# A helical minibinder against a plasmid stabilization protein

Our target is a plasmid stabilization system protein from Hyphomicrobiales: MREIKESESFGAAVTALGGYRAIDKAMEAIVEGLYRNPFGFDSHQNDWCSFRYARTKRIDSIPPLIVIFTIEENGDVVLQHVEEDDNPYIE

Our starting minibinder: MSEEEKRELLRELERTAERLEEKAEEYARRDPEAAREFESLLRSIQSAMEALRNMEGEEGGEDFRMLRITAQVLMNKSEDFSRRLEQ

Predicted structure:
């Protein structure tokens, strides 16, 4: 069974959004998909690295999010970053 | 992106580059394959830093966003590789 791990920077990013409880419903939907098939999510590749990402819809008071992750050779998922999606002021 | 946010990100990347440089030197004789991986990560970090420095004005908020995310992923890869070697 694959594991879902978190980088240290992911935890800091969640704190910046108000903590895990502030975004829990959005994360639940993403995590279920990651357990089923992390390779089904969109990917981004550039000259330096590659990563995959998952986007959420607005859910109640939770704005849309984009969650960045990578997949290790053993199939484990590492959550790398999260932030608000489509917010022009997140720069 | 504010100039302050850019400066902070560049500072983090500089720290990462310094650590990668030290690791590459540390492993140069005893584990050349590891030293090569540290050097590869170092080049990626330095290239991302240069790209970030050359971004000006409002030249594409999405490009800034993707570069910032890329930088974070690279820093995470560097930390993860170091951690695995020291276990």
């Amino acid at each position: 069974m694959r594991e879902i791990k978190e980088s240290e920077s992911f935890g800091a990013a969640v704190t910046a959004l108000g903590g895990y409880r502030a975004i829990d419903k959005a994360m639940e939907a993403i995590v279920e998909g990651l357990y089923r098939n992390p390779f089904g999510f969109d990917s981004h590749q550039n000259d330096w690295c590659s990563f995959r990402y998952a986007r959420t819809k607005r859910i109640d008071s939770i704005p849309p999010l984009i969650v960045i992750f990578t997949i290790e050779e053993n199939g484990d998922v590492v959550l790398q970053h999260v932030e608000e999606d489509d917010n022009p002021y997140i720069e | 992106m504010s100039e302050e946010e850019k400066r902070e990100l560049l500072r983090e990347l500089e720290r990462t580059a310094e650590r990668l440089e030290e690791k590459a030197e540390e492993y140069a004789r005893r584990d050349p394959e590891a030293a090569r991986e540290f050097e590869s990560l170092l080049r990626s970090i330095q290239s991302a830093m240069e790209a970030l420095r050359n971004m000006e004005g409002e030249e594409g908020g999405e490009d800034f966003r993707m570069l910032r995310i890329t930088a974070q992923v690279l820093m995470n890869k560097s930390e993860d590789f170091s951690r695995r070697l020291e276990q």

The site runs across the target's strands, through His44, Phe51, Gln80 and Glu83, and takes in Ser9 and a loop bearing Trp48 and Cys49. The binder lays helix 3 along this surface, with helix 2 beside the tryptophan. All structures and outcomes here are computed, and real binding may differ.

## Along helix 3

We begin with alanine 51 to arginine and valine 73 to lysine, a mutant predicted to underperform the starting design. Arg51 still touches the target's Trp48, but Lys73 loses the valine's contact with target Phe51, and binder Asn76 loses its hydrogen bonds. A charge may sit poorly on this nonpolar patch.

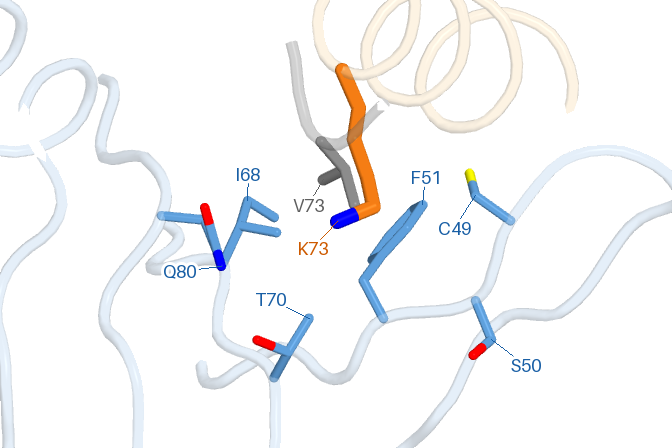
Valine 73 to lysine near target Cys49 and Phe51, with the old side chain gray, the new one orange and target residues blue. In every panel, a dashed line is a polar contact in that particular model; the text goes by what most predictions agree on, which may be fewer bonds.

With methionine 66 to asparagine and asparagine 76 to serine, modelled binding is about as before. Asn66 keeps the target's His44 but gives up Phe51. Ser76 still hydrogen-bonds to target Gln80 and trades Ser9 for Ser7, so a smaller polar group seems adequate.

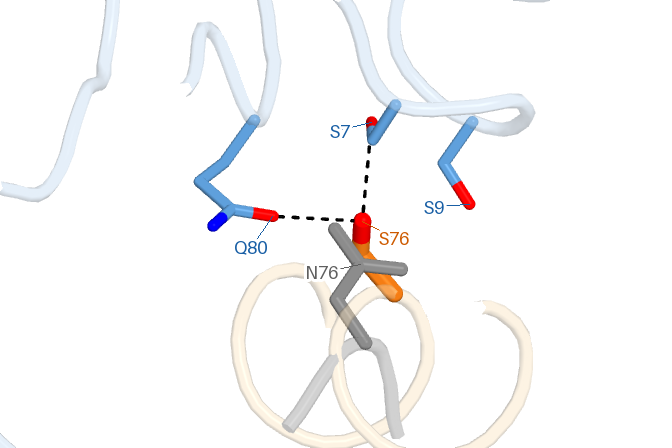
Asparagine 76 to serine, with target Ser7, Ser9 and Gln80.

Following methionine 1 to histidine and arginine 65 to histidine, predicted binding is about as strong. Position 1 has no steady contact. His65 forfeits salt bridges to the target's Glu83 and Asp85, but the pose shifts, and new contacts with target Trp48 and Ile66 may compensate.

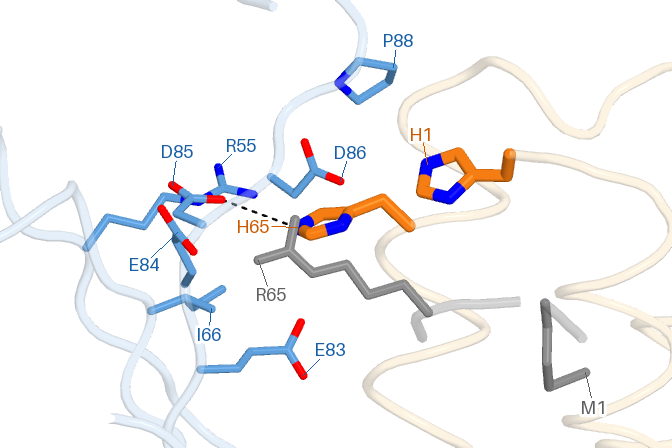
Arginine 65 to histidine and methionine 1 to histidine, with target Arg55, Glu83 and Asp85.

The binder with leucine 74 to tyrosine, asparagine 76 to alanine and arginine 83 to isoleucine is predicted to fall behind. Tyr74 keeps the target's Trp48 but loses Cys49, Ala76 cannot make the old hydrogen bonds, and Ile83 drops a salt bridge to target Glu8. The pose moves too, so no single swap takes the blame.

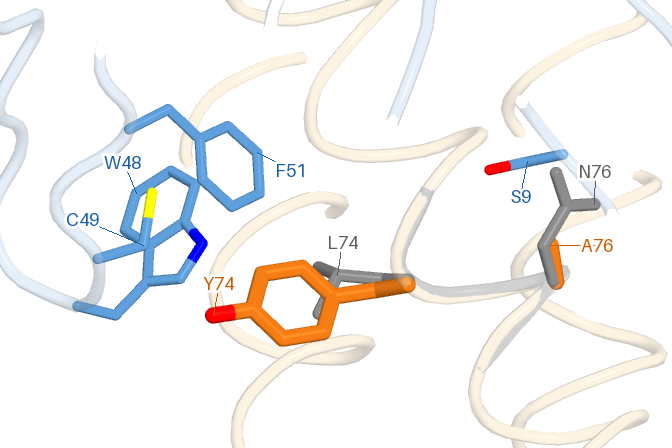
Asparagine 76 to alanine and leucine 74 to tyrosine near target Ser9, Trp48 and Cys49, with the old binder overlaid on the new pose.

Given arginine 68 to aspartate and glutamine 72 to glutamate, the binder is expected to bind far less readily. No reliable pose emerges. Arg68 had paired with the target's Glu83, while Gln72 only grazed Ser9 and Gln80. Added acids plausibly repel this already acidic surface.

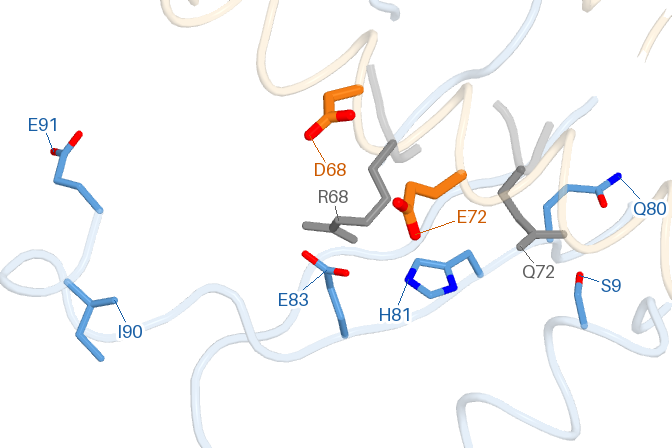
Glutamine 72 to glutamate and arginine 68 to aspartate, with target Ser9, Gln80 and Glu83.

After arginine 65 to tyrosine and arginine 68 to tyrosine, computed binding holds level. Both lose their salt bridges, and Tyr68 hardly reaches the target. However, Tyr65 hydrogen-bonds to target Glu83 and lies against Asn87 and Ile90, while binder Arg84 pairs with target Glu72, perhaps making up the difference.

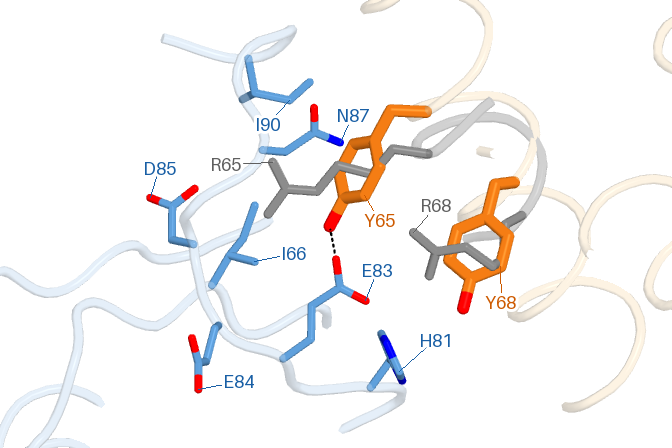
Arginine 65 to tyrosine and arginine 68 to tyrosine, with target Glu83, Asn87 and Ile90.

## The tryptophan loop and neighboring strands

The mutant with serine 47 to lysine, valine 73 to lysine and arginine 83 to leucine falls far short in the prediction. It cannot be placed with confidence. The original residues met the target's Trp48, Cys49, Phe51 and Glu8. Lys73 is again a suspect, though it never appears alone.

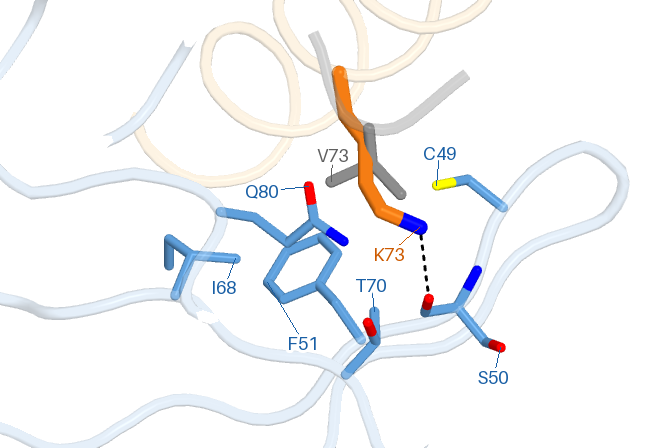
Valine 73 to lysine, with target Cys49, Phe51 and Ile68.

With glutamate 5 to arginine and threonine 70 to isoleucine, the binder is modelled to bind less readily. Position 5 makes no lasting contact. Ile70 adds packing against the target's His44 and Phe51 but sacrifices threonine's hydrogen bond to Asn46, and binder Ile69 leaves Phe51. Extra nonpolar bulk apparently cannot replace the threonine's fit.

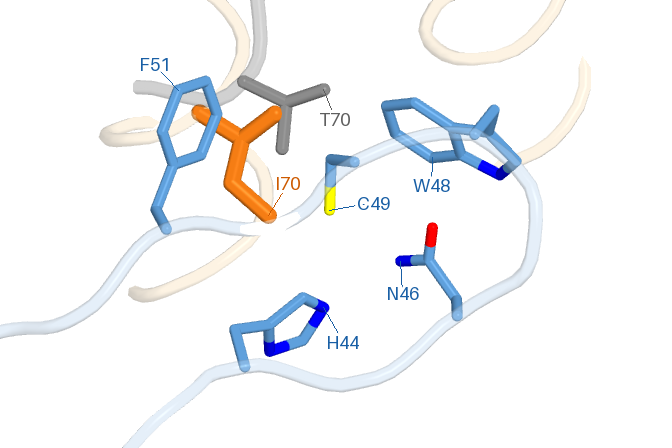
Threonine 70 to isoleucine, with target His44, Asn46, Trp48 and Phe51.

Following serine 44 to asparagine and methionine 66 to isoleucine, predicted strength is essentially unchanged. Asn44 rests on the target's Trp48 as serine did. Ile66 keeps target His44 and exchanges Phe51 for Ile90, and new hydrogen bonds reach target Asn87.

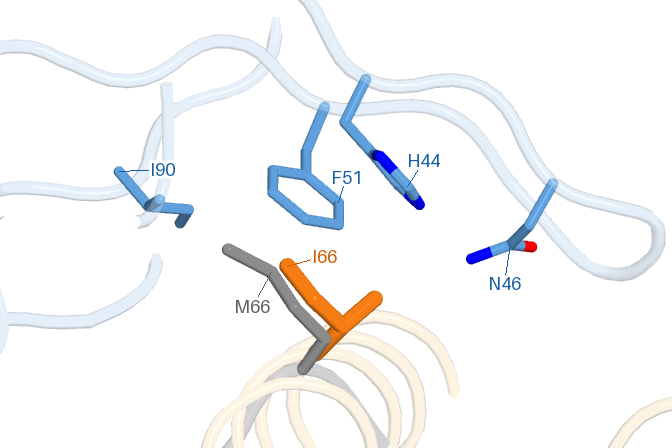
Methionine 66 to isoleucine, with target His44, Phe51 and Ile90.

The binder with glutamate 5 to arginine, serine 47 to tyrosine and alanine 48 to leucine is predicted to match the best design so far, still our starting one. Arg5 stays clear of the target. Tyr47 touches target Trp48 without serine's hydrogen bond, while Leu48 packs where alanine only brushed it, possibly an even trade.

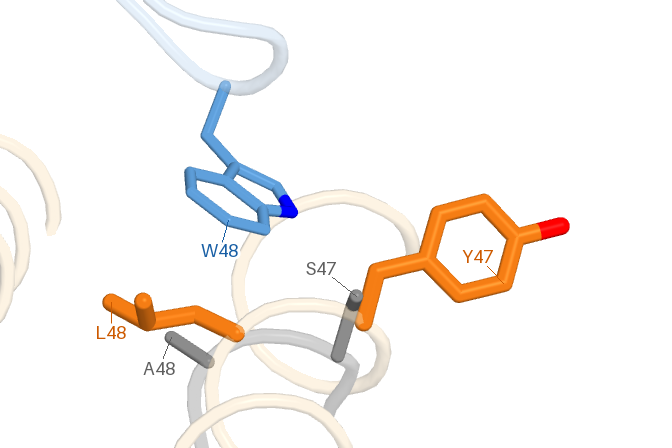
Serine 47 to tyrosine and alanine 48 to leucine beside target Trp48.

Given arginine 19 to alanine and leucine 67 to arginine, expected binding drops. Position 19 has no steady target contact. Leu67 lay against the target's Trp48, but here Arg67 does not, and binder Ser44 loses that contact too. Thinner cover on the ring may be the cost.

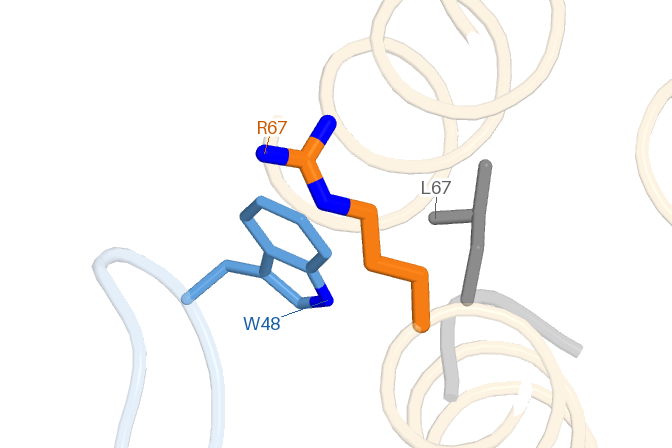
Leucine 67 to arginine beside target Trp48.

Following glutamate 8 to arginine and serine 47 to glycine, the binder is predicted to bind more strongly. Both swaps carry forward. The contacts don't explain this: Arg8 has no steady partner, and Gly47 gives up a hydrogen bond and scarcely meets the target's Trp48. More room for the ring, or a less negative binder, might help.

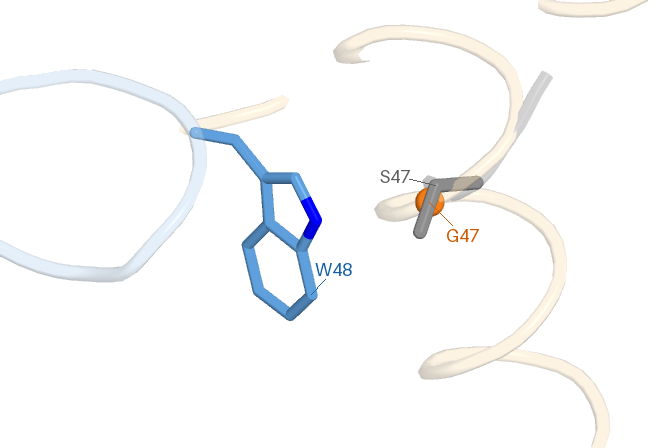
Serine 47 to glycine beside target Trp48.

## Where helices 2 and 3 meet the target

The mutant with glycine 47 to alanine and alanine 51 to serine is computed to trail the new best design so far. Ala47 restores packing on the target's Trp48, and Ser51 touches it as alanine did. Simple crowding is doubtful, since tyrosine was tolerated at 47; the hydroxyl at 51 may suit the ring poorly.

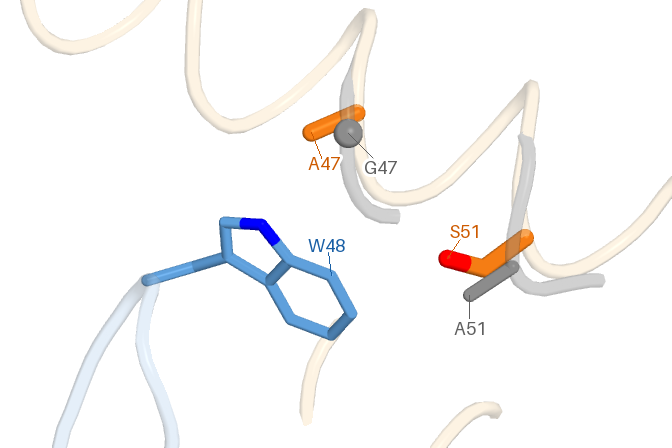
Alanine 51 to serine and glycine 47 to alanine beside target Trp48.

With serine 44 to aspartate and isoleucine 69 to threonine, the binder is expected to bind less readily. Ser44 had come to hydrogen-bond to the backbone of target Trp48, a bond aspartate loses. Thr69 still meets the target's Phe51 and Ile68, but offers them a smaller, more polar surface. Either could matter.

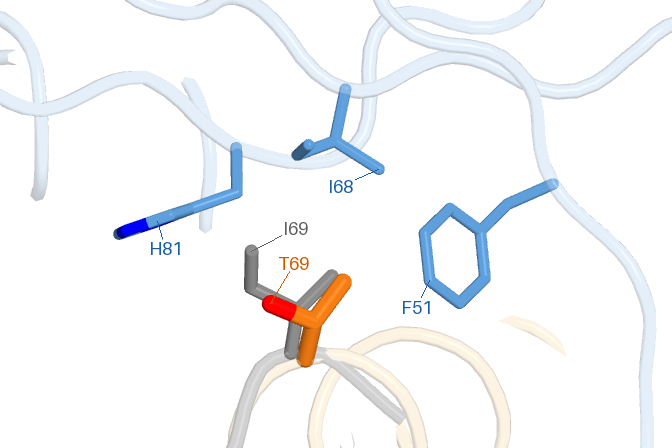
Isoleucine 69 to threonine, with target Phe51, Ile68 and His81.

After serine 44 to asparagine, glycine 57 to glutamate and glycine 61 to arginine, modelled binding stays much the same. Asn44, whose amide can donate a hydrogen bond, preserves the link to the target's Trp48 backbone. Positions 57 and 61 make no steady contact.

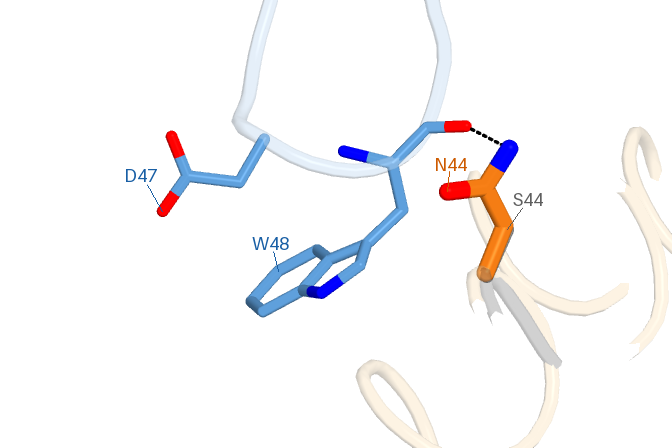
Serine 44 to asparagine, with target Asp47 and Trp48.

The binder with arginine 68 to glutamine and valine 73 to alanine is predicted to underperform by a wide margin. Gln68 loses the salt bridge to target Glu83, and Ala73 leaves Cys49, touching target Phe51 and Ile68 in a shifted pose. Because Arg68 was replaced earlier without penalty, the shortened side chain at 73 may share the blame.

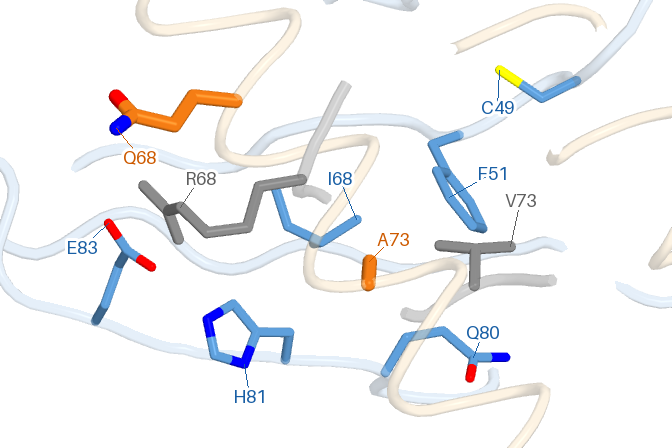
Valine 73 to alanine and arginine 68 to glutamine, with target Cys49, Phe51 and Glu83.

Given alanine 48 to leucine and leucine 67 to arginine, the binder is expected to bind more readily. We keep both. Leu48 makes fuller contact with the target's Trp48, and this time Arg67 lies against it, as leucine did. Neither swap brought a gain in its earlier mutant, so they may depend on each other or on the swaps already kept.

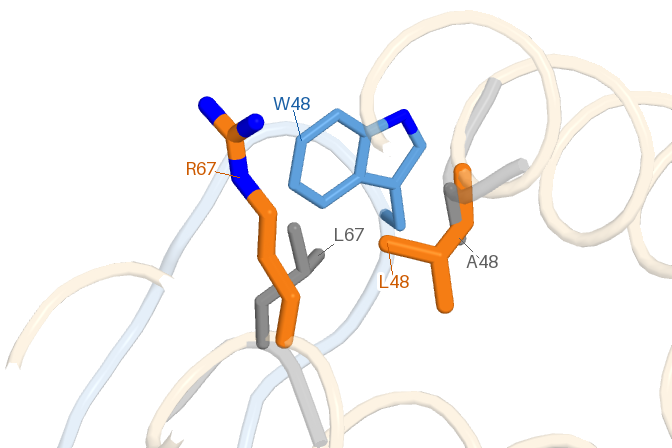
Leucine 67 to arginine and alanine 48 to leucine beside target Trp48.

Following serine 44 to asparagine, methionine 66 to isoleucine and lysine 77 to glutamine, predicted binding strengthens. All three carry forward. Asn44 and Ile66 retain their predecessors' contacts with target Trp48 and His44, and Gln77 has no steady partner. Binder Leu74 regains Trp48, which may help, but the first two swaps were neutral earlier and the cause remains unclear.

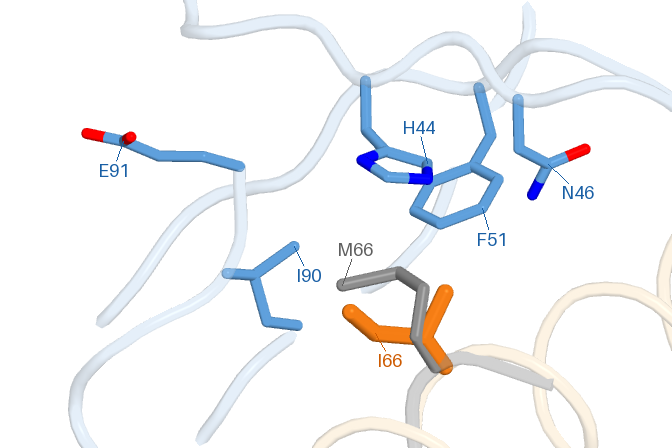
Methionine 66 to isoleucine, with target His44, Phe51 and Ile90.

The mutant with leucine 48 to valine and arginine 65 to histidine is predicted to underperform the best design so far. Val48 still touches the target's Trp48, but binder Arg67 no longer does. His65 hydrogen-bonds to target Glu83, yet loses the salt bridges and the backbone bonds to Glu84 and Asn87. Histidine was tolerated earlier, so the shorter valine may contribute.

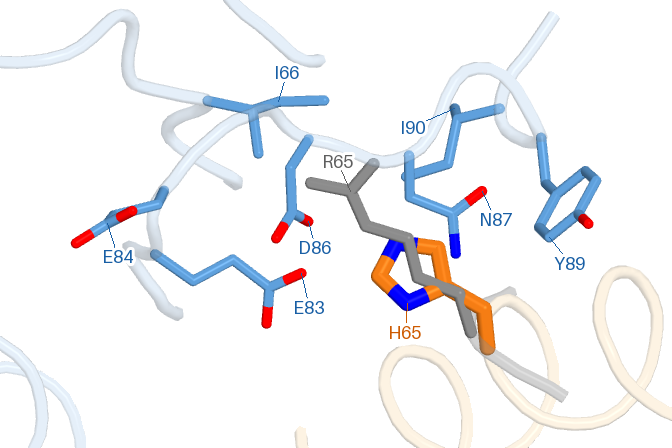
Arginine 65 to histidine, with target Glu83, Glu84, Asn87 and Ile90.

## What this target wants

The best design overall carries Arg8, Asn44, Gly47, Leu48, Ile66, Arg67 and Gln77. It is predicted to bind far better than the start, with a confidently modelled interface: MSEEEKRRLLRELERTAERLEEKAEEYARRDPEAAREFESLLRNIQGLMEALRNMEGEEGGEDFRIRRITAQVLMNQSEDFSRRLEQ

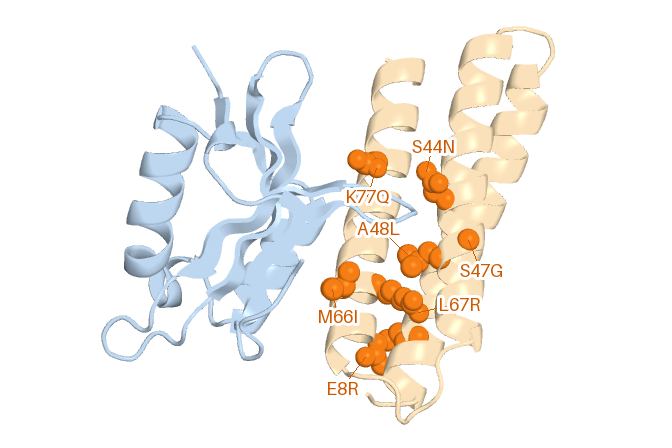
The final complex, with the target pale blue, the binder pale orange and side chains changed from the start as orange spheres.

The predictions favor surrounding the target's Trp48 with binder Leu48, Ala51, Arg67 and Leu74, with glycine at 47 and a hydrogen-bond donor at 44 for its backbone. They favor branched nonpolar residues, Ile69 and Val73, over target Phe51, with Ile66 against His44 and Thr70 bonding to Asn46.

At the edges, they favor a small polar residue at 76 for the target's Ser7, Ser9 and Gln80, and arginines at 65 and 68 for its acidic Glu83 and Asp85 stretch, although a tyrosine pair is tolerated.

They argue against acids at binder positions 44, 68 and 72, polar residues at 51 and 69, isoleucine at 70, and lysine or alanine at 73. Since every mutant combines swaps, these preferences remain inferences.